Designing a Minibinder for a Bacterial Acyl Carrier Protein

The target is an acyl carrier protein from Bacteria; the sequence shown may be one domain of it.

Target sequence: MSAVDAPASRLTPPVSERVRKIIASVIEVEIERVTDDAYLGVDLGADVLDQVELEVEIEDEFDVRFADDEFEIKRQTRVCDVIAQVQRKLAEGR
Starting binder sequence, the first working design: DEEEEEDEEIREFEEQYEQLQKIVEKTPDEDLRKLFNNLERILKQLKRNPGDPRLRRLARKLMRRIQRRIERLEDLEDLEDEDQ

The predicted pose of the binder on its target:
Amino acid sequence: MSAVDAPASRLTPPVSERVRKIIASVIEVEIERVTDDAYLGVDLGADVLDQVELEVEIEDEFDVRFADDEFEIKRQTRVCDVIAQVQRKLAEGR
Amino acid sequence: DEEEEEDEEIREFEEQYEQLQKIVEKTPDEDLRKLFNNLERILKQLKRNPGDPRLRRLARKLMRRIQRRIERLEDLEDLEDEDQ
Repeated sequence: MSAVDAPASRLTPPVSERVRKIIASVIEVEIERVTDDAYLGVDLGADVLDQVELEVEIEDEFDVRFADDEFEIKRQTRVCDVIAQVQRKLAEGR
Repeated sequence: DEEEEEDEEIREFEEQYEQLQKIVEKTPDEDLRKLFNNLERILKQLKRNPGDPRLRRLARKLMRRIQRRIERLEDLEDLEDEDQ
């Protein structure tokens, strides 16, 4: 008991880290650039194709399905906005 | 049942692709062309693997993005045409 700081159910990485990894991989930027305040378009260079791929990759990673208009990634969307959308979807799917 | 529904959706994708191709050829927009080229690639993969739900989701999302882009571009053209 002495070395465990978190419950066993939290051994997986946080949702925020998993989302950041997906963003970095799809856009092809270093993970250190994927900060909460970073804009996907103007800061990270995501184009419209990257945005579609992000939605699909997020669906597969978290085993969720967004309706066509439910998950929005726009030029002014920040990393934290994406994370919040995923967290809301996970809370609804429970 | 699922095989028939999948064939129908793929046929609809191809019909929409052909309609969109005509619009894309007349529209000088790099983002639209890039999305359309990726839609073409996805549809070819989907014909080889029609039961892949990931490819179907990607195709549907690409088509929605293309349609939205076309609508936005048409709005801009409507503003220009009113001067004539």

Every structure and every outcome described here was computed, not measured, so whether any of these designs really binds is unknown.

1. Trial 1 combines R57Q/L62W/R65L, three substitutions on the binder's helix 3. Within the binding region of the binder, this set is predicted to disfavor binding to the target, so the working design stays as it was. There, the binder's R57 forms salt bridges with the target's E59 and D60, and also lies against R65, a target residue of like charge. The binder's L62 packs on the target's V52, while its own R65 hydrogen-bonds to Q51 and packs on V52. The model gives no trustworthy placement for the variant, so its new contacts cannot be read. Losing two positive charges beside an acidic surface probably hurts, but the trial cannot divide the blame.

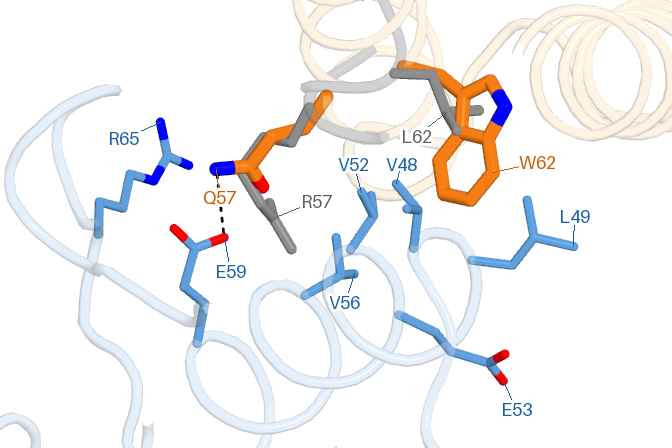
Close-up of R57Q and L62W, with the old side chains in gray, the new ones in orange and target residues including V52, E59 and R65 in blue. Dashes in these pictures mark polar contacts in a single prediction; only those that persist from model to model count as bonds in the text.

2. Trial 2 makes one substitution, K61V, on helix 3. The K61V variant of the binder is predicted to engage the target less strongly than the working design does, and it is set aside. K61 does two jobs: its chain packs on the target's E55 and V56, and its charge forms salt bridges with E55 and E59. Valine could still offer a greasy surface to V56, but it has no charge for the two glutamates, which is the likely cost. The variant's own pose is too uncertain to show what replaces those contacts.

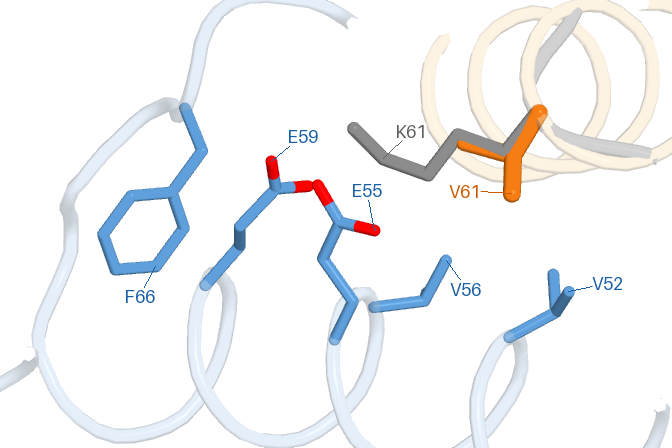
Close-up of K61V, the variant laid onto the earlier design's pose, with the target's E55, V56 and E59.

3. Trial 3 joins K34R/L58E/K61R, the first on helix 2 and the others on helix 3. For this variant, predicted affinity decreases relative to the working design, which is kept. K34 forms a salt bridge with the target's D47 and packs on L49; L58 packs on V52 and V56; K61 serves E55, V56 and E59. Two of the substitutions keep a positive charge. L58E is the sharp change, placing a negative charge where leucine met two valines, and it is the likeliest source of trouble. That remains an inference, since the three were tried together and the modelled pose is unreliable.

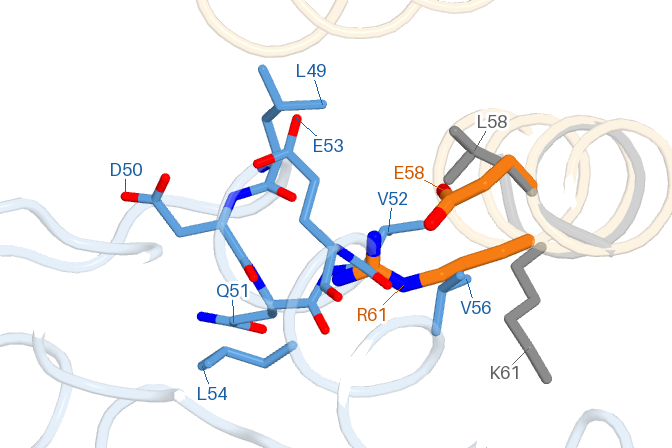
Close-up of L58E and K61R, the variant laid onto the earlier design's pose, with target residues including V52, E53 and V56.

4. Trial 4 returns to position 57 on helix 3 with R57V alone. Within the binding region of the binder, R57V is predicted to disfavor binding to the target, and the working design is unchanged. The arginine it removes pairs with the target's E59 and D60 and packs along R65, despite the like charge there. Valine is shorter and uncharged, so it cannot form either salt bridge, which probably explains the loss. No dependable pose is available to show where valine would sit.

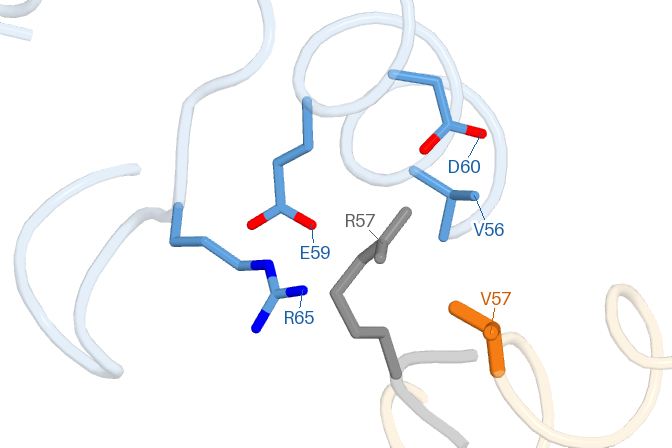
Close-up of R57V, with the target's V56, E59, D60 and R65.

5. Trial 5 pairs K26R on helix 1 with L58F on helix 3. The K26R/L58F variant of the binder is predicted to engage the target more strongly than the working design does. Both substitutions are carried forward. Position 26 has no steady contact with the target before or after. At position 58, leucine packed on the target's V52 and V56; phenylalanine packs on V52 and E53. Elsewhere, the binder's K34 now packs on V48. The larger aromatic surface may suit this patch, but K26R was not tested separately, so the credit stays shared.

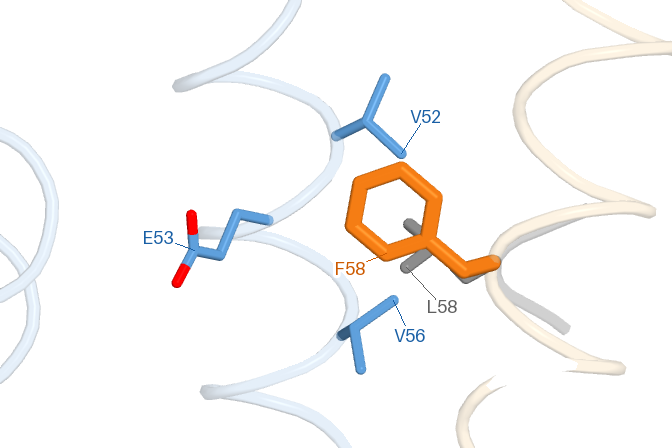
Close-up of L58F, with the target's V52, E53 and V56.

6. Trial 6 makes the single substitution K34S on helix 2. With K34S on the binder, predicted affinity decreases relative to the working design, so lysine stays. In the current pose, K34 packs on the target's V48; serine makes no steady contact at all. Two neighboring contacts go too: the binder's D31 no longer packs on V48, nor its R54 on V56. Serine is probably too short to cover the surface that lysine's long chain reaches, and it also lacks the positive charge.

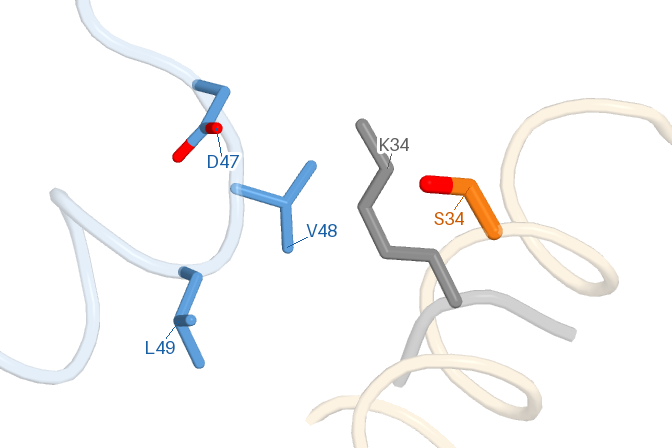
Close-up of K34S, with the target's D47, V48 and L49.

7. Trial 7 changes three arginines on helix 3 at once, R54E/R57S/R64G. Within the binding region of the binder, this set is predicted to disfavor binding to the target by a large margin, and it is not kept. R54 forms salt bridges with the target's E57 and D60, R57 with E59 and D60, and R64 with D68. All three positive charges disappear, and R54E puts a negative one in their place. Facing so many acidic target residues, that is a plausible reason for the large drop, though no single substitution can be singled out. The variant's placement is not reliable.

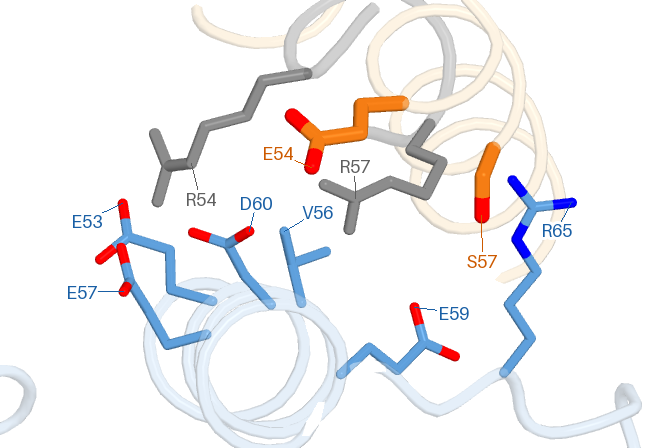
Close-up of R54E and R57S, with target residues including E57, E59 and D60.

8. Trial 8 combines L62F/R68E, both on helix 3. This variant of the binder is predicted to engage the target far less strongly than the working design does, and neither substitution is adopted. L62 packs on the target's V52, and R68 both packs on D69 and forms a salt bridge with it. R68E would set a negative charge near that aspartate, so repulsion is a reasonable suspicion. Phenylalanine at 62 may also be too large, but the pair was not separated, and the model settles on no clear pose.

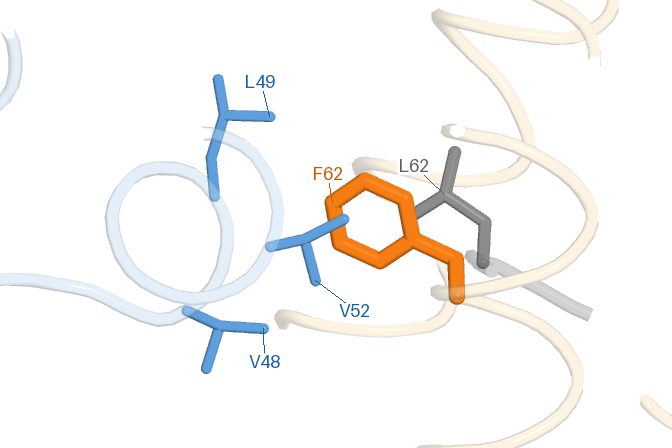
Close-up of L62F, with the target's V48, L49 and V52.

9. Trial 9 tests R57Q by itself. With R57Q on the binder, predicted affinity decreases greatly relative to the working design, and arginine is retained. It still holds the target's E59 and D60 through salt bridges and packs on R65. Glutamine is polar and fairly long, but it is neutral, so it cannot replace those charge pairs. This agrees with R57V: neither an uncharged polar side chain nor an uncharged greasy one is predicted to do arginine's work here. Again, the variant's pose is uncertain.

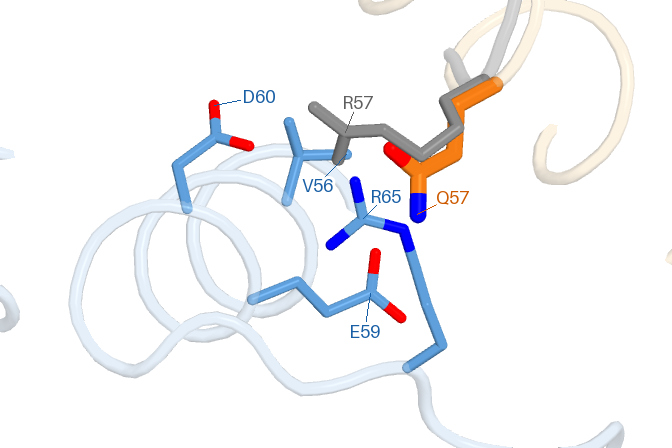
Close-up of R57Q, the variant laid onto the earlier design's pose, with the target's V56, E59, D60 and R65.

10. Trial 10 places a large aromatic residue on helix 2 with N38W. Within the binding region of the binder, N38W is predicted to disfavor binding to the target, and the working design keeps asparagine. N38 packs on the target's L49, a modest contact. Tryptophan might seem a good partner for leucine, but it is much bulkier and may not fit the space available. Without a confident pose for the variant, that remains a suggestion.

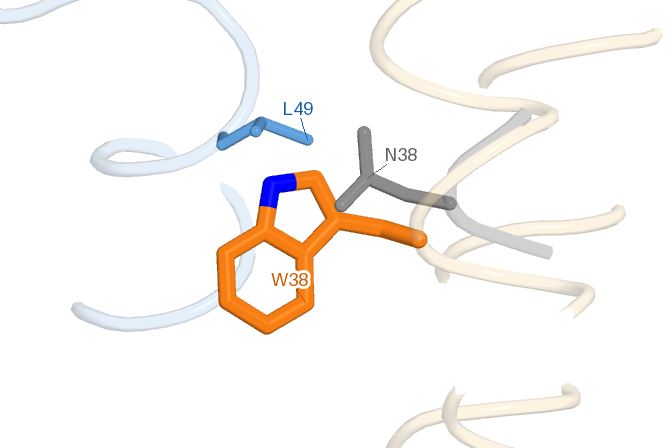
Close-up of N38W, with the target's L49.

11. Trial 11 trims a side chain on helix 2 with L35A. The L35A variant of the binder is predicted to engage the target far more strongly than the working design does, and alanine is carried forward. Like leucine before it, A35 packs on the target's V48. The binder's D31 now packs on D47, despite their like charges, and hydrogen-bonds to the backbone of V48. In exchange, K34 loses its packing on V48 and R64 its salt bridge with D68. The smaller side chain may let helix 2 settle better against the target.

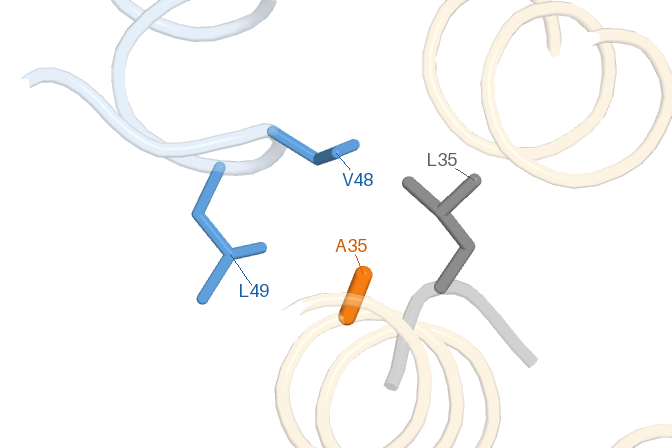
Close-up of L35A, with the target's V48 and L49.

12. Trial 12 revisits position 61 with K61N. With K61N on the binder, predicted affinity decreases greatly relative to the working design, so lysine remains. It still packs on the target's E55 and V56 and forms salt bridges with E55 and E59. Asparagine is polar but shorter and neutral, so, like valine at this position, it cannot supply those charge pairs. No firm pose emerges to show what asparagine touches.

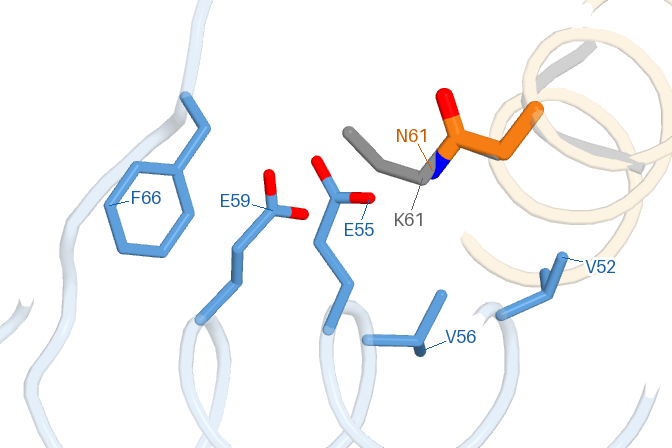
Close-up of K61N, the variant laid onto the earlier design's pose, with target residues including E55, V56 and E59.

13. Trial 13 combines K34W/A35F on helix 2 with R57Q on helix 3. Within the binding region of the binder, this set is predicted to disfavor binding to the target strongly, and none of it is kept. K34 currently has no steady target contact, A35 packs on V48, and R57 holds E59 and D60. Since R57Q alone was already predicted to be costly, it probably contributes here. The two large aromatics may add to the harm, but their share is unknown, and the pose is not dependable.

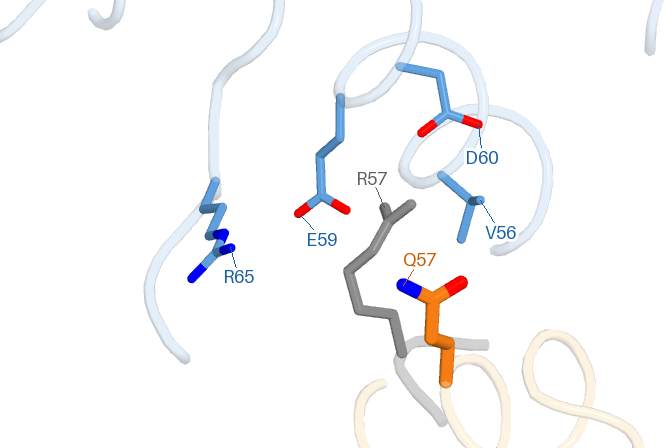
Close-up of R57Q, with the target's V56, E59, D60 and R65.

14. Trial 14 makes two conservative changes, D7E on helix 1 and R64K on helix 3. The D7E/R64K variant of the binder is predicted to engage the target about as strongly as the working design does, so the working design is left alone. Position 7 has no steady target contact with either residue. At 64, arginine's salt bridge is with the target's D69, whereas lysine packs on D68 and forms its salt bridge there. Both keep a positive charge near an aspartate, which may be why little changes.

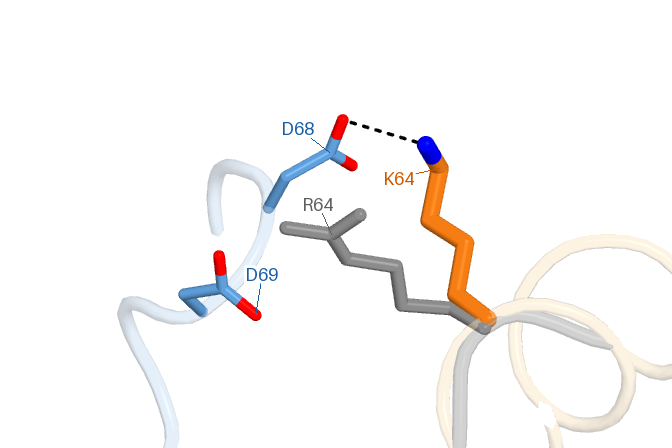
Close-up of R64K, with the target's D68 and D69.

15. Trial 15 changes one residue on helix 3, R69M. With R69M on the binder, predicted affinity decreases greatly relative to the working design, and arginine stays. The contacts do not explain why. R69 only grazes the target's V48, and M69 only grazes R65, in a pose where the binder sits differently. The change of pose goes with the loss, but its cause is not visible.

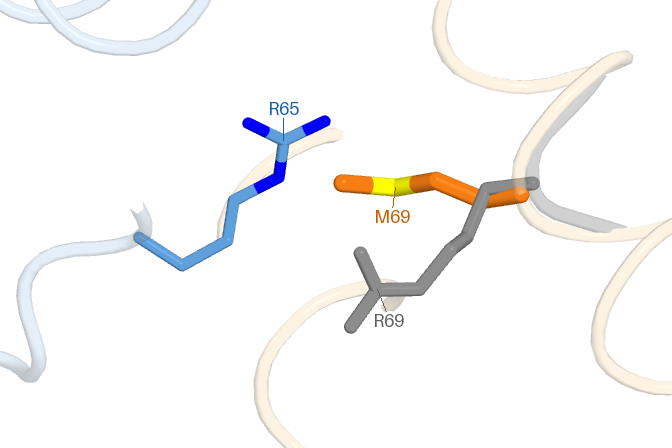
Close-up of R69M, the old binder laid onto the new pose, with the target's R65.

16. Trial 16 sets D31E on helix 2 alongside R68E/R72E on helix 3. Within the binding region of the binder, this set is predicted to disfavor binding to the target by a wide margin, and it is dropped. The binder takes up a different pose. E31 leaves D47 and V48 and forms a salt bridge with the target's R65 instead. R68 loses its salt bridge with D69, and position 72 has no steady contact before or after. Reversing two positive charges near an acidic target is the likely problem, though the substitutions were not separated.

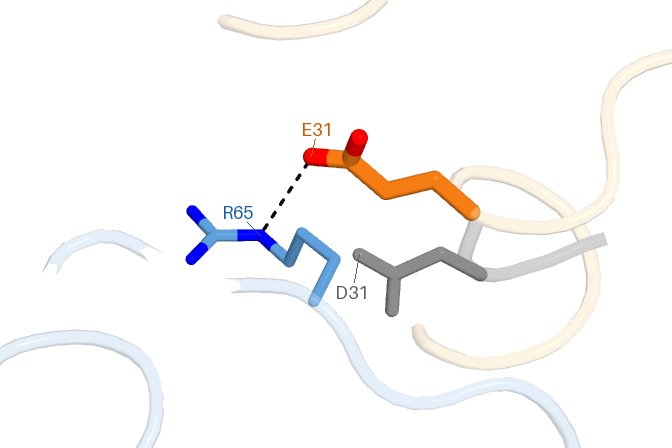
Close-up of D31E, the old binder laid onto the new pose, with the target's R65.

17. Trial 17 replaces three helix 3 arginines, R54H/R57V/R65S. This variant of the binder is predicted to engage the target far less strongly than the working design does, and all three arginines remain. R54 had salt bridges with the target's E53, E57 and D60, and R57 with E59 and D60; H54 and V57 make no steady contact. The binder's R65 had paired with E55, hydrogen-bonded to Q51 and the backbone of F71, and packed on Q51 and V52. S65 merely skims V48 and V52. The shared loss of long, charged side chains probably matters most.

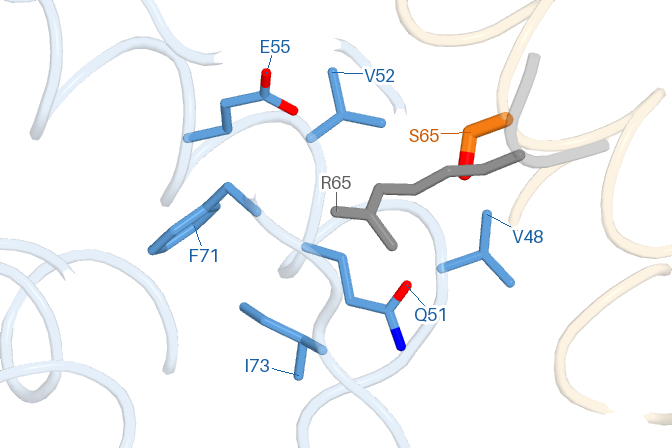
Close-up of R65S, with target residues including Q51, V52, E55 and F71.

18. Trial 18 combines T27I in a loop, D31E on helix 2 and P53D on helix 3. With these on the binder, predicted affinity increases relative to the working design, and all three are carried forward. I27, like T27, has no steady target contact. E31 keeps every contact of D31: packing on the target's D47 and V48, and a hydrogen bond to V48's backbone, still with a like charge near D47. D53 gains a salt bridge with the target's R65, and K34 now packs on L49. The new charge pair may help, but the trial does not isolate it.

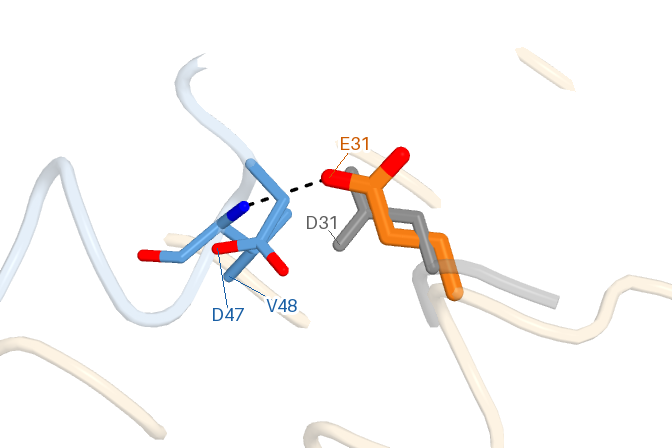
Close-up of D31E, with the target's D47 and V48.

19. Trial 19 tries E31K/D53P/L62Q, the second of which restores the original proline. Within the binding region of the binder, this set is predicted to disfavor binding to the target severely, and the working design stands. E31 contacts D47 and V48, D53 pairs with the target's R65, and L62 packs on L49 and V52. Polar glutamine probably suits those two greasy residues less well than leucine does, but the three effects cannot be separated, and the variant has no reliable pose.

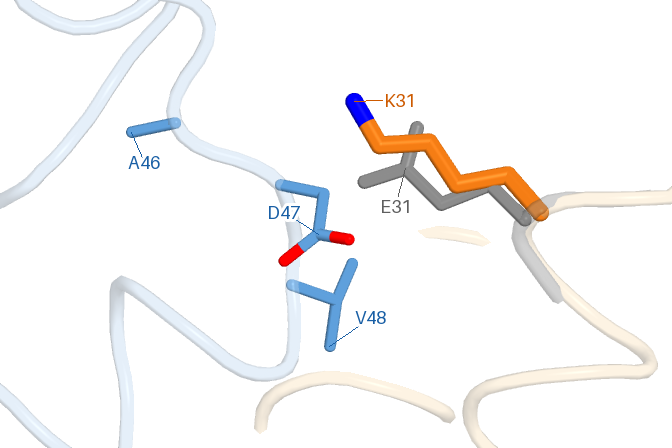
Close-up of E31K, the variant laid onto the earlier design's pose, with the target's A46, D47 and V48.

The best design overall is therefore the one reached in trial 18, carrying K26R/T27I/D31E/L35A/P53D/L58F. It is predicted to bind far more strongly than the starting binder.

Final binder sequence: DEEEEEDEEIREFEEQYEQLQKIVERIPDEELRKAFNNLERILKQLKRNPGDDRLRRFARKLMRRIQRRIERLEDLEDLEDEDQ

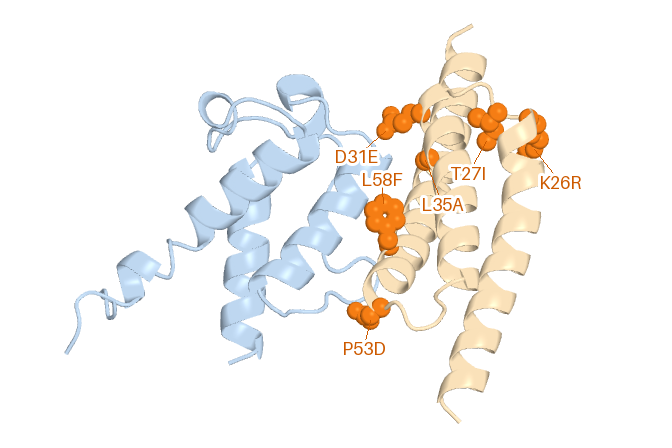
The whole final complex, with the target in pale blue, the binder in pale orange and the side chains that differ from the start as orange spheres.

What this target wants from a binder, as far as the predictions go, is a positively charged helix 3 with a few greasy side chains, supported by a closely fitting helix 2. The clearest positions are 57 and 61. Arginine at 57 faces the target's E59 and D60, and lysine at 61 faces E55 and E59; neutral replacements tested alone at either position are predicted to weaken binding. The predictions also favor keeping arginine at 54, 65 and 68, opposite acidic target residues, though those positions were changed only in combinations. At 64, lysine appears to serve about as well as arginine. Arginine at 69 is worth keeping too, for reasons the contacts do not reveal.

Between these charges, positions 58 and 62 meet the target's greasy patch around L49, V52 and V56. Phenylalanine at 58 and leucine at 62 are favored, with the caution that neither was isolated. On helix 2, small is better at 35, where alanine alone brings a large predicted gain, and tryptophan at 38 is disfavored. Position 34 favors lysine over serine. An acidic residue at 31 is tolerated beside D47, where it also reaches V48's backbone, and aspartate at 53 can pair with the target's R65.

The main things to avoid are removing or reversing positive charge along helix 3, and adding bulk to helix 2 where it lies against V48 and L49.